Engineer: Which surface of this phage tail protein from Pseudomonadota does our antibody Fv cover?

Target: MQVTGRVFITVKGQRLRSKEGAKLRNFGEVERTGVEADTGVAGYKEATRIPEIECTLIHASDTSLSDLLNIKSENISFDTDTGRSYVLRGAWCTGAFELASGELNVKFQGMKCEEA

Starting design: VH: QVQLVQSGAEVKKPGASVKVSCKASGYTFNAIGNSWVRQAPGQGIEWMGWINLYEGNTNYAQKVQGRVTMTTDRSTSTAYMDLRSLRSDDTAVYYCAREFYEETPDPYDSETEMVWGQGTTVTVSS VL: DVVMTQSPLSLPVTLGQPASISCRSSQSLDGILGFKYLNWFQQRPGQSPRRLIYKASNRDSGVPDRFSGSGSGTDFTLKISRVEAEDVGFYYCMQEIYNPDTFGGGTKVEIK

Modelled complex:
């Protein structure tokens, strides 16, 4: 899901400074234990796409972002300006890169995503 | 209750490798990450690294970078730590610790349960 | 790497009395998210470590309420309000905001 309006990214009540255009992908996906890797041999294949938040964070040049980059299991909310709220549960940071000075593009993936 | 069971004690010579396993009992689809630490005799705890159990991405302590590989087998709920080019100062008890996501009534609270293995003694001597 | 310095290294305590352990980090453990990424672990003789406190002040499941954590920035404290015999062992602080995670050197708690 992509949102064209203002979106707020929050971790346990702490709102992140983010730019417009944050994205929530693969909403409602659940990964199941026992999914077999595809090796050309028949087996269970319940490939589900991992729910993901991608956003661009605004930060001061001297601000440490290590806690965001080292997130291993945190709930992250994705709140739209239309009043809809989504929670990425048990989230971890999967990647980040600096787009410009003070602007960090970051991806979070999690165990599941649900509408709050 | 999830329990982590580690492989048995190992005696190795310098230059050899050791692979320690850490298997969770039961169904563990809520496992997020597995850490490895070690404790040399009479010493404190030293973090060795961490592996994400979904993506397989890893972070290693600089002291062991280049000599350690952490892997997972999700079908058996087992994490592995392979430490190569062993030295006498690698003699330690090696512990695995695994974090499991715990759902709470408040969707903005996140909790994890941390479970520890029993330890694996690795002795490196000539 | 972030250096974690504990004091004291050895803490003889009297049963029923309070005890306090300090942990100092070489960098602030406060994150942009407002959490304080300091954990406390207990290791009883001959046992695996056990997490007591996470994010500086939150007790882990099953941890008695006589244990409490506090602090921010670079200075953190673990307190035991009334020491019991089962509290004997080693206590470690650990930071998890910076790669790699690092532990303090440990504090031995023993009954005098």
């Amino acid at each position: 899901m992509q949102v064209t309006g203002r979106v707020f990214i929050t971790v346990k009540g702490q709102r992140l400074r983010s730019k417009e255009g944050a994205k929530l992908r693969n909403f409602g996906e659940v990964e199941r234990t026992g999914v077999e890797a595809d090796t050309g041999v028949a087996g269970y294949k319940e490939a589900t796409r991992i729910p993901e938040i991608e956003c661009t964070l605004i930060h001061a040049s001297d601000t440490s972002l290590s806690d965001l980059l080292n997130i291993k299991s945190e709930n992250i909310s994705f709140d739209t300006d239309t009043g809809r709220s989504y929670v990425l549960r048990g989230a971890w940071c999967t990647g980040a890169f600096e787009l410009a000075s003070g602007e960090l593009n970051v991806k979070f993936q999690g165990m599941k995503c649900e509408e709050a | 209750q999830v329990q982590l069971v580690q492989s048995g004690a190992e005696v190795k010579k310098p230059g050899a490798s050791v692979k320690v396993s850490c298997k969770a009992s039961g169904y563990t689809f809520n496992a997020i990450g597995n850490s490895w630490v070690r404790q040399a005799p009479g010493q404190g705890i030293e973090w060795m690294g961490w592996i994400n159990l979904y993506e397989g991405n890893t972070n290693y302590a600089q002291k062991v970078q280049g000599r350690v590989t952490m892997t997972t087998d999700r079908s058996t709920s087992t994490a592995y730590m392979d430490l190569r080019s062993l030295r006498s100062d690698d003699t330690a008890v090696y512990y695995c610790a695994r974090e499991f996501y715990e759902e709470t009534p408040d969707p903005y609270d996140s909790e994890t349960e941390m479970v520890w293995g029993q330890g694996t003694t690795v002795t490196v001597s000539s | 790497d972030v250096v974690m310095t504990q004091s004291p290294l050895s803490l003889p305590v009297t049963l029923g009395q309070p005890a306090s352990i300090s942990c100092r980090s070489s960098q602030s453990l406060d994150g942009i998210l407002g959490f304080k990424y300091l954990n406390w672990f207990q290791q009883r003789p001959g046992q695996s470590p056990r997490r007591l406190i996470y994010k500086a002040s939150n007790r882990d499941s099953g941890v008695p309420d006589r244990f409490s954590g506090s602090g921010s920035g670079t200075d953190f404290t673990l307190k035991i309000s009334r020491v019991e015999a089962e509290d004997v062992g080693f206590y470690y602080c650990m930071q998890e905001i910076y790669n790699p995670d690092t532990f303090g050197g440990g504090t031995k708690v023993e009954i005098k």

Analyst: It covers a helical stretch and neighboring strands and loops. All structures and changes in binding here are predictions, not measurements. Numbering runs sequentially along each chain; antibody residues carry VH or VL, and the rest are the target's. VH lies over W92, M111 and R89, while VL covers the helix around D67. Both reach K72 and E74.

Engineer: What comes of VH I32L, VH S110A and VL I32T?

Analyst: Together they are computed to be neutral, so the starting design stays. VH L32 adds packing on W92, while VH A110 loses serine's hydrogen bond to E74. VL T32 trades packing on T63 and L68 for another hydrogen bond to D67. Gains and losses may cancel.

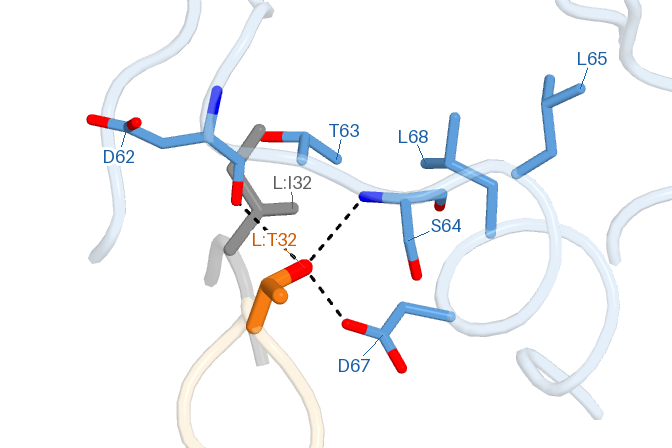
VL I32T near T63, D67 and L68, with the old side chain gray, the new orange and target residues blue. The close-ups each come from a single predicted structure, whose polar contacts are dashed; the text goes by what most predictions agree on, which may be fewer bonds.

Engineer: How about VH N52E, VH T104D, VH D109T and VL Y37K?

Analyst: They are expected to hurt. Originally, VL Y37 rests against D67 and the VH D109 backbone bonds to N75; the other two only graze the target. This candidate cannot be placed reliably, leaving the cause unclear.

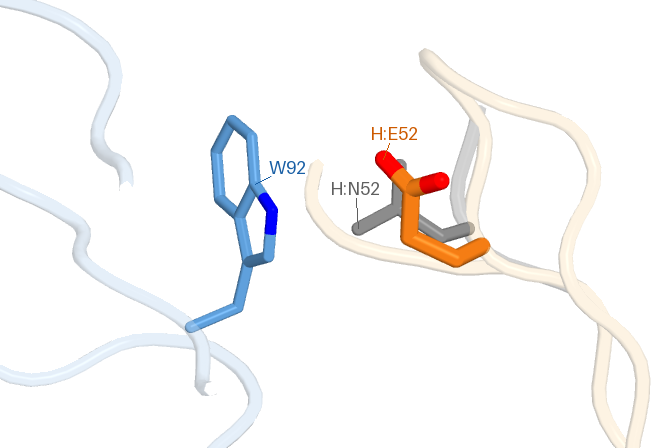
VH N52E near W92, overlaid on the earlier pose.

Engineer: And VH F29D with VH D109S?

Analyst: The pair is computed to be unfavorable. VH F29 only brushes M111, and VH D109 binds N75 through backbone that serine shares. With no dependable new pose, contacts don't explain this.

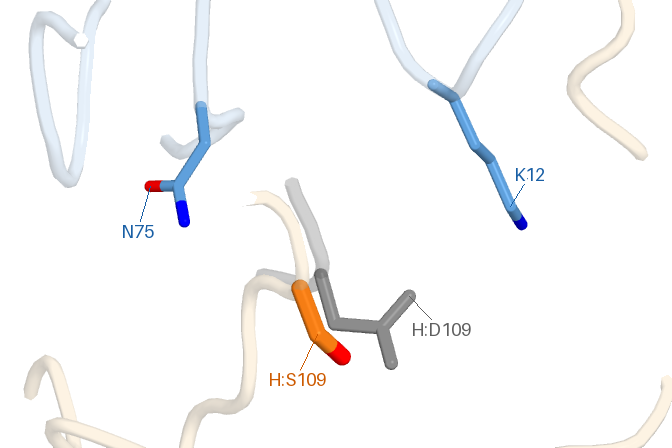
VH D109S near K12 and N75.

Engineer: What about VH F29W, VH N30D, VH E99A and VH S110K?

Analyst: These are expected to hurt, and the pose is uncertain. Only VH S110 has substantial contacts beforehand, with E74 and N75. Lysine may be too long there, despite complementing E74's charge.

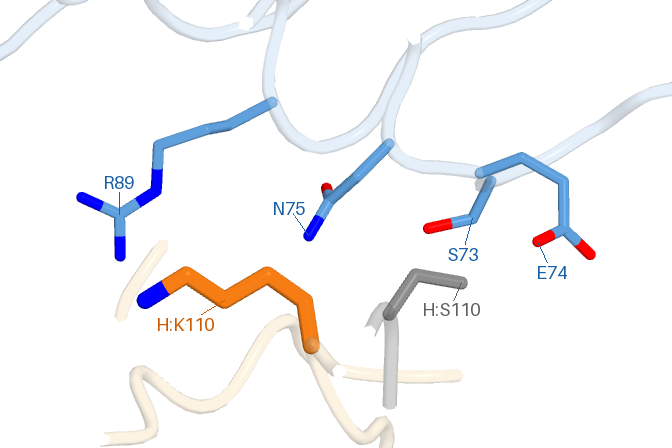
VH S110K near S73, E74 and N75.

Engineer: How do VH Y54I, VL Y37D and VL E96D fare?

Analyst: They are computed to be strongly favorable, making this candidate the current lead. VH I54, in CDR-H2, keeps tyrosine's contacts with W92 and M111 and adds I50, so a branched hydrocarbon seems to suit this nonpolar patch. VL D96 gains a backbone hydrogen bond to N70. However, VL D37 gives up packing on D67 and approaches the similarly charged E74. The pose also shifts, so no single substitution earns the credit.

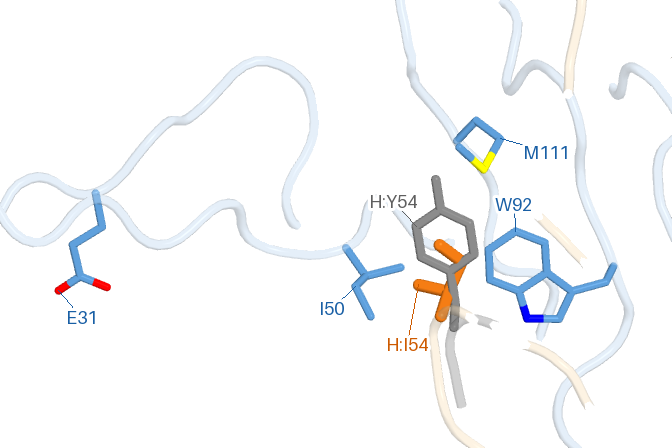
VH Y54I near I50, W92 and M111.

Engineer: What do VH Y108F and VL D37K do to that?

Analyst: They are expected to help, and both carry forward. VL K37, in CDR-L1, replaces likely repulsion from E74 with a salt bridge and packing. VH F108 keeps G13 but loses T10. Charge reversal is the plausible explanation, though lysine here also appears in an earlier unfavorable combination, so context may matter.

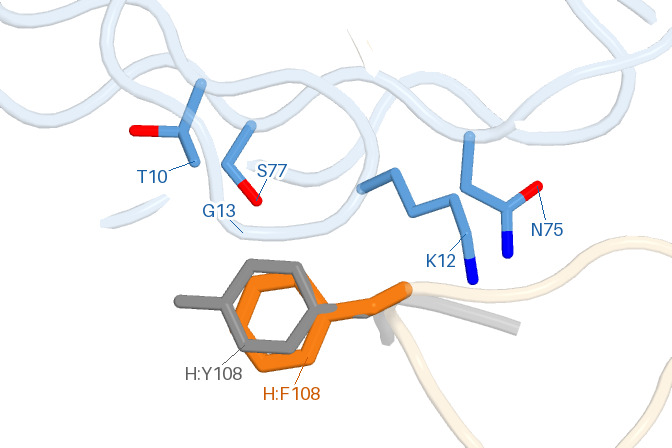
VH Y108F near T10 and G13.

Engineer: And VH W50D, VH E55F, VH T104Y and VL K55W?

Analyst: That set is expected to hurt badly. No trustworthy pose emerges, but it removes the tryptophan lying against K72, the glutamate bonding to W92 and T94, and a lysine paired with E74. Any of those losses could matter.

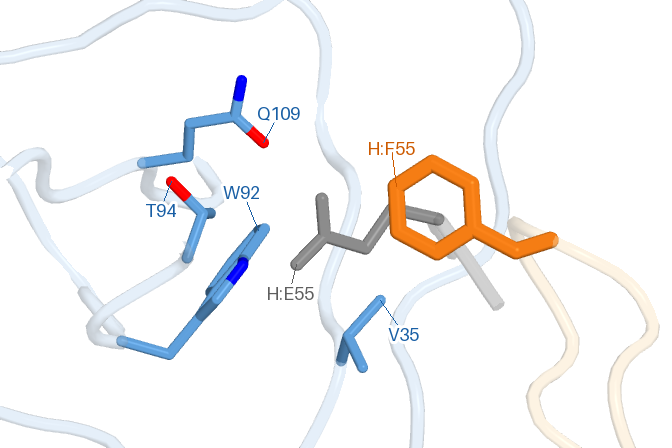
VH E55F near W92 and T94.

Engineer: What about VH E55D, VH E113T, VL K36S and VL I97T?

Analyst: This candidate is computed to be favorable and becomes the current lead. The shorter VH D55 keeps hydrogen bonds to W92 and T94 but stops packing against W92. VL T97 loosens contact with D67 and N70, and the other two positions make no lasting contact before or after. Elsewhere, VH Y101 regains a hydrogen bond to R89, while VH I54 loses I50. These mixed changes offer no clear explanation.

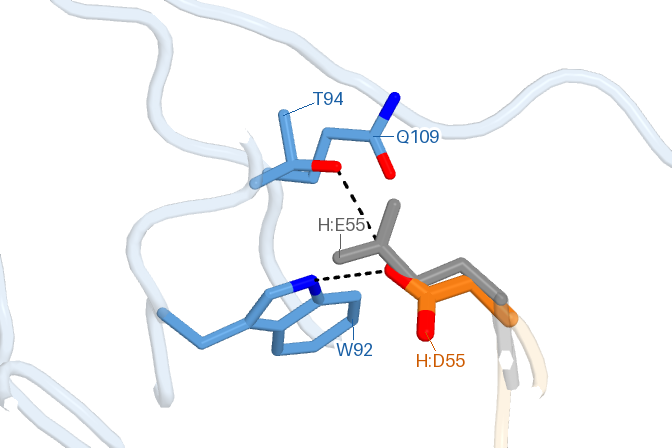
VH E55D near W92 and T94.

Engineer: Suppose we make VH Y101A, VL D96L, VL T97N and VL D101R?

Analyst: The result is computed to be very unfavorable, with no reliable pose. Alanine removes the CDR-H3 ring that covers R89, G90 and M111. Arginine replaces the aspartate paired with K72, possibly turning attraction into repulsion.

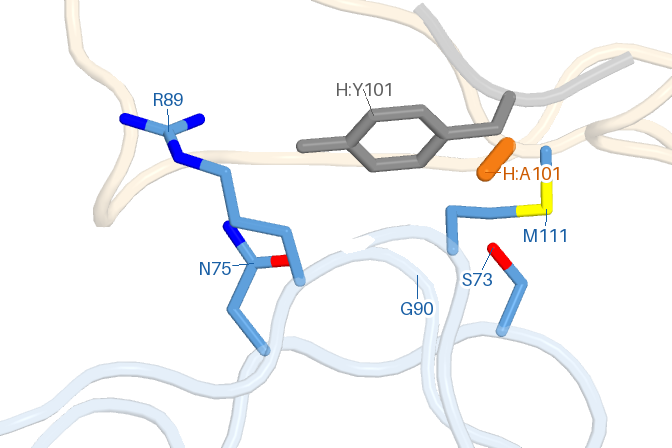
VH Y101A near R89, G90 and M111, overlaid on the earlier pose.

Engineer: How about VH S110H, VL I32L and VL T97Y?

Analyst: They are expected to hurt greatly. VH S110 fits against S73, E74 and N75, VL I32 meets D67 and L68, and VL T97 skims the helix. Two new rings might crowd these sites, but the new geometry is uncertain.

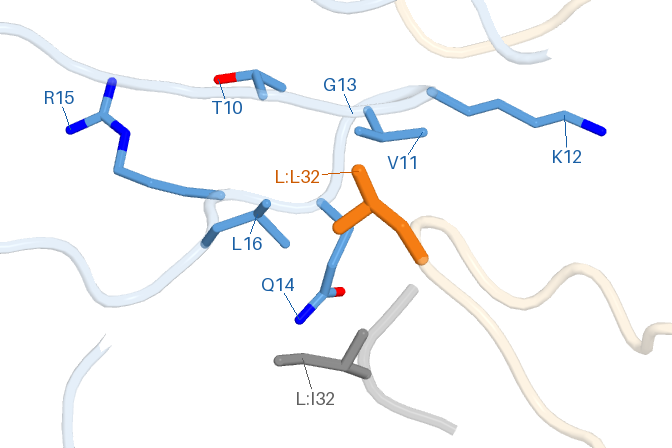
VL I32L near V11, K12 and L16, overlaid on the earlier pose.

Engineer: And VH I54L with VL D101I?

Analyst: This pair is computed to be strongly unfavorable. VH L54 keeps W92 but loses M111, suggesting that branching matters. VL I101 forfeits both the K72 salt bridge and the N70 hydrogen bond, which a hydrocarbon side chain cannot supply. VH E103 also loses its salt bridge to R89.

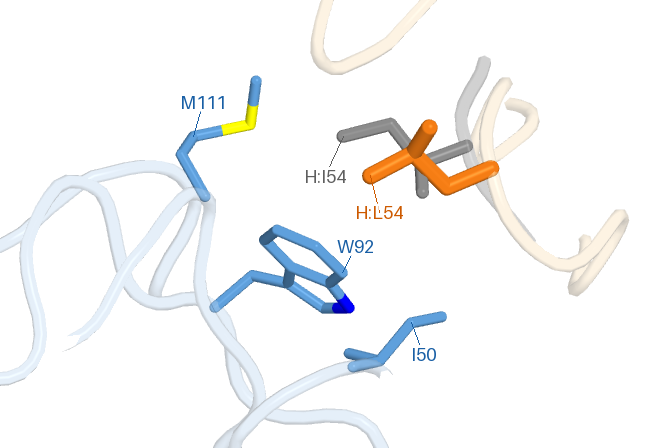
VH I54L near I50, W92 and M111.

Engineer: What follows from VH I32T, VH I54T, VH S110L and VH T112I?

Analyst: They are expected to hurt severely, and the placement is unresolved. Both isoleucines press on W92 and M111, which smaller, polar threonines probably cover less well. Leucine also removes the serine hydroxyl bonding to S73, a residue VH T112 only grazes.

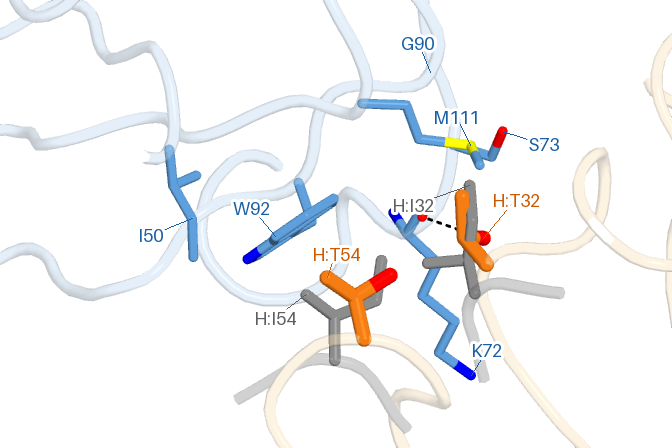
VH I32T and VH I54T near S73, W92 and M111.

Engineer: What about VL K37E, VL Y98E and VL D101P?

Analyst: The combination is computed to be highly unfavorable. VL E37 loses a bond to N70's backbone and sits near acidic E74, although an earlier lead tolerates aspartate there. VL E98 swaps broad aromatic packing along the helix for a hydrogen bond to S66. VL P101 abandons N70 and K72.

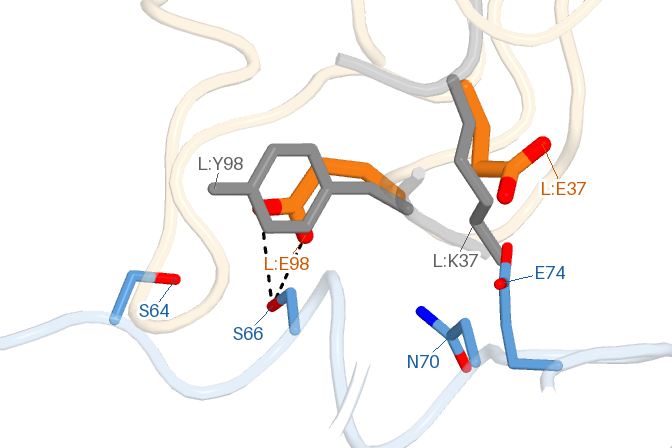
VL Y98E and VL K37E near S66, N70 and E74, with the old binder overlaid on the new pose.

Engineer: And VH Y101E, VL Q27S, VL Y98N and VL N99T?

Analyst: These are expected to hurt a great deal. VL Q27 is peripheral, and VL N99 bonds to S66 through backbone. Losing the tyrosines against R89 and the helix seems the likelier cause, though no credible pose confirms it.

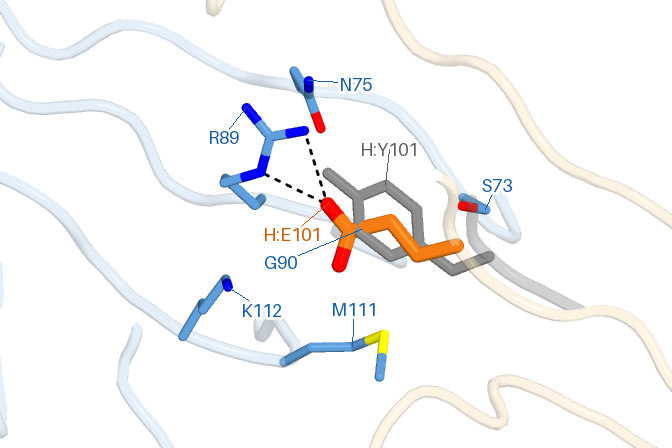
VH Y101E near R89, G90 and M111.

Engineer: How do VH F29D and VL D30V fare?

Analyst: They are expected to make little difference, so the current lead stays. VH position 29 still brushes M111, and VL position 30 still lacks steady contact, though VH contacts with R89 and M111 thin elsewhere. This hints that VH D109S drives the earlier setback involving VH F29D, but the backgrounds differ.

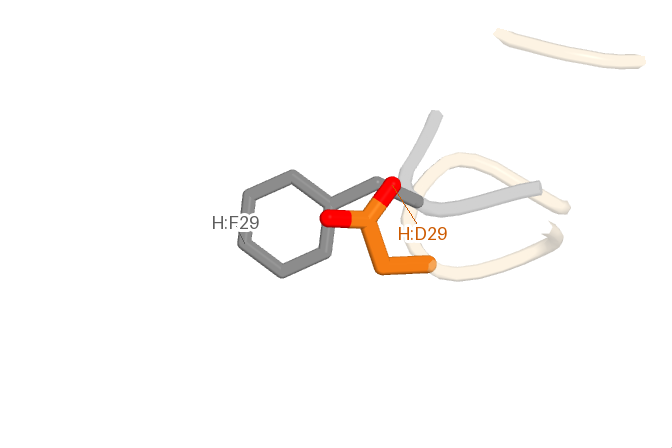
VH F29D, with no target residue close enough to draw.

Engineer: Which design comes out best?

Analyst: The one carrying VH Y54I, VH E55D, VH Y108F, VH E113T, VL K36S, VL Y37K, VL E96D and VL I97T. It is computed to be far more favorable than the start, with moderate confidence in its interface.

Its sequence: VH: QVQLVQSGAEVKKPGASVKVSCKASGYTFNAIGNSWVRQAPGQGIEWMGWINLIDGNTNYAQKVQGRVTMTTDRSTSTAYMDLRSLRSDDTAVYYCAREFYEETPDPFDSETTMVWGQGTTVTVSS VL: DVVMTQSPLSLPVTLGQPASISCRSSQSLDGILGFSKLNWFQQRPGQSPRRLIYKASNRDSGVPDRFSGSGSGTDFTLKISRVEAEDVGFYYCMQDTYNPDTFGGGTKVEIK

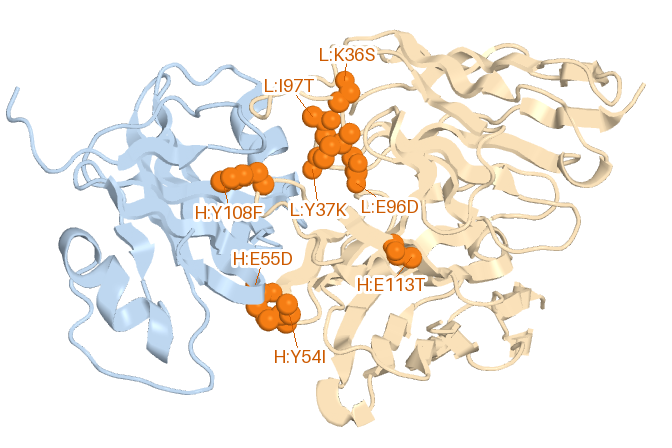
The final complex, target pale blue and binder pale orange, with substituted side chains as orange spheres.

Engineer: So what does this target want from a binder?

Analyst: The predictions favor isoleucines at VH 32 and VH 54 over W92 and M111, with a hydrogen-bonding acid at VH 55. They favor tyrosines at VH 101 against R89 and VL 98 along the helix, and a small residue at VH 110. For charge, they favor lysines at VL 37 and VL 55, around N70 and E74, and aspartate at VL 101 facing K72. Every candidate replacing that aspartate is expected to hurt badly. Avoid losing it, stripping those tyrosine rings, enlarging VH 110 or making the isoleucine pair polar. Since all substitutions come in groups, each preference remains an inference.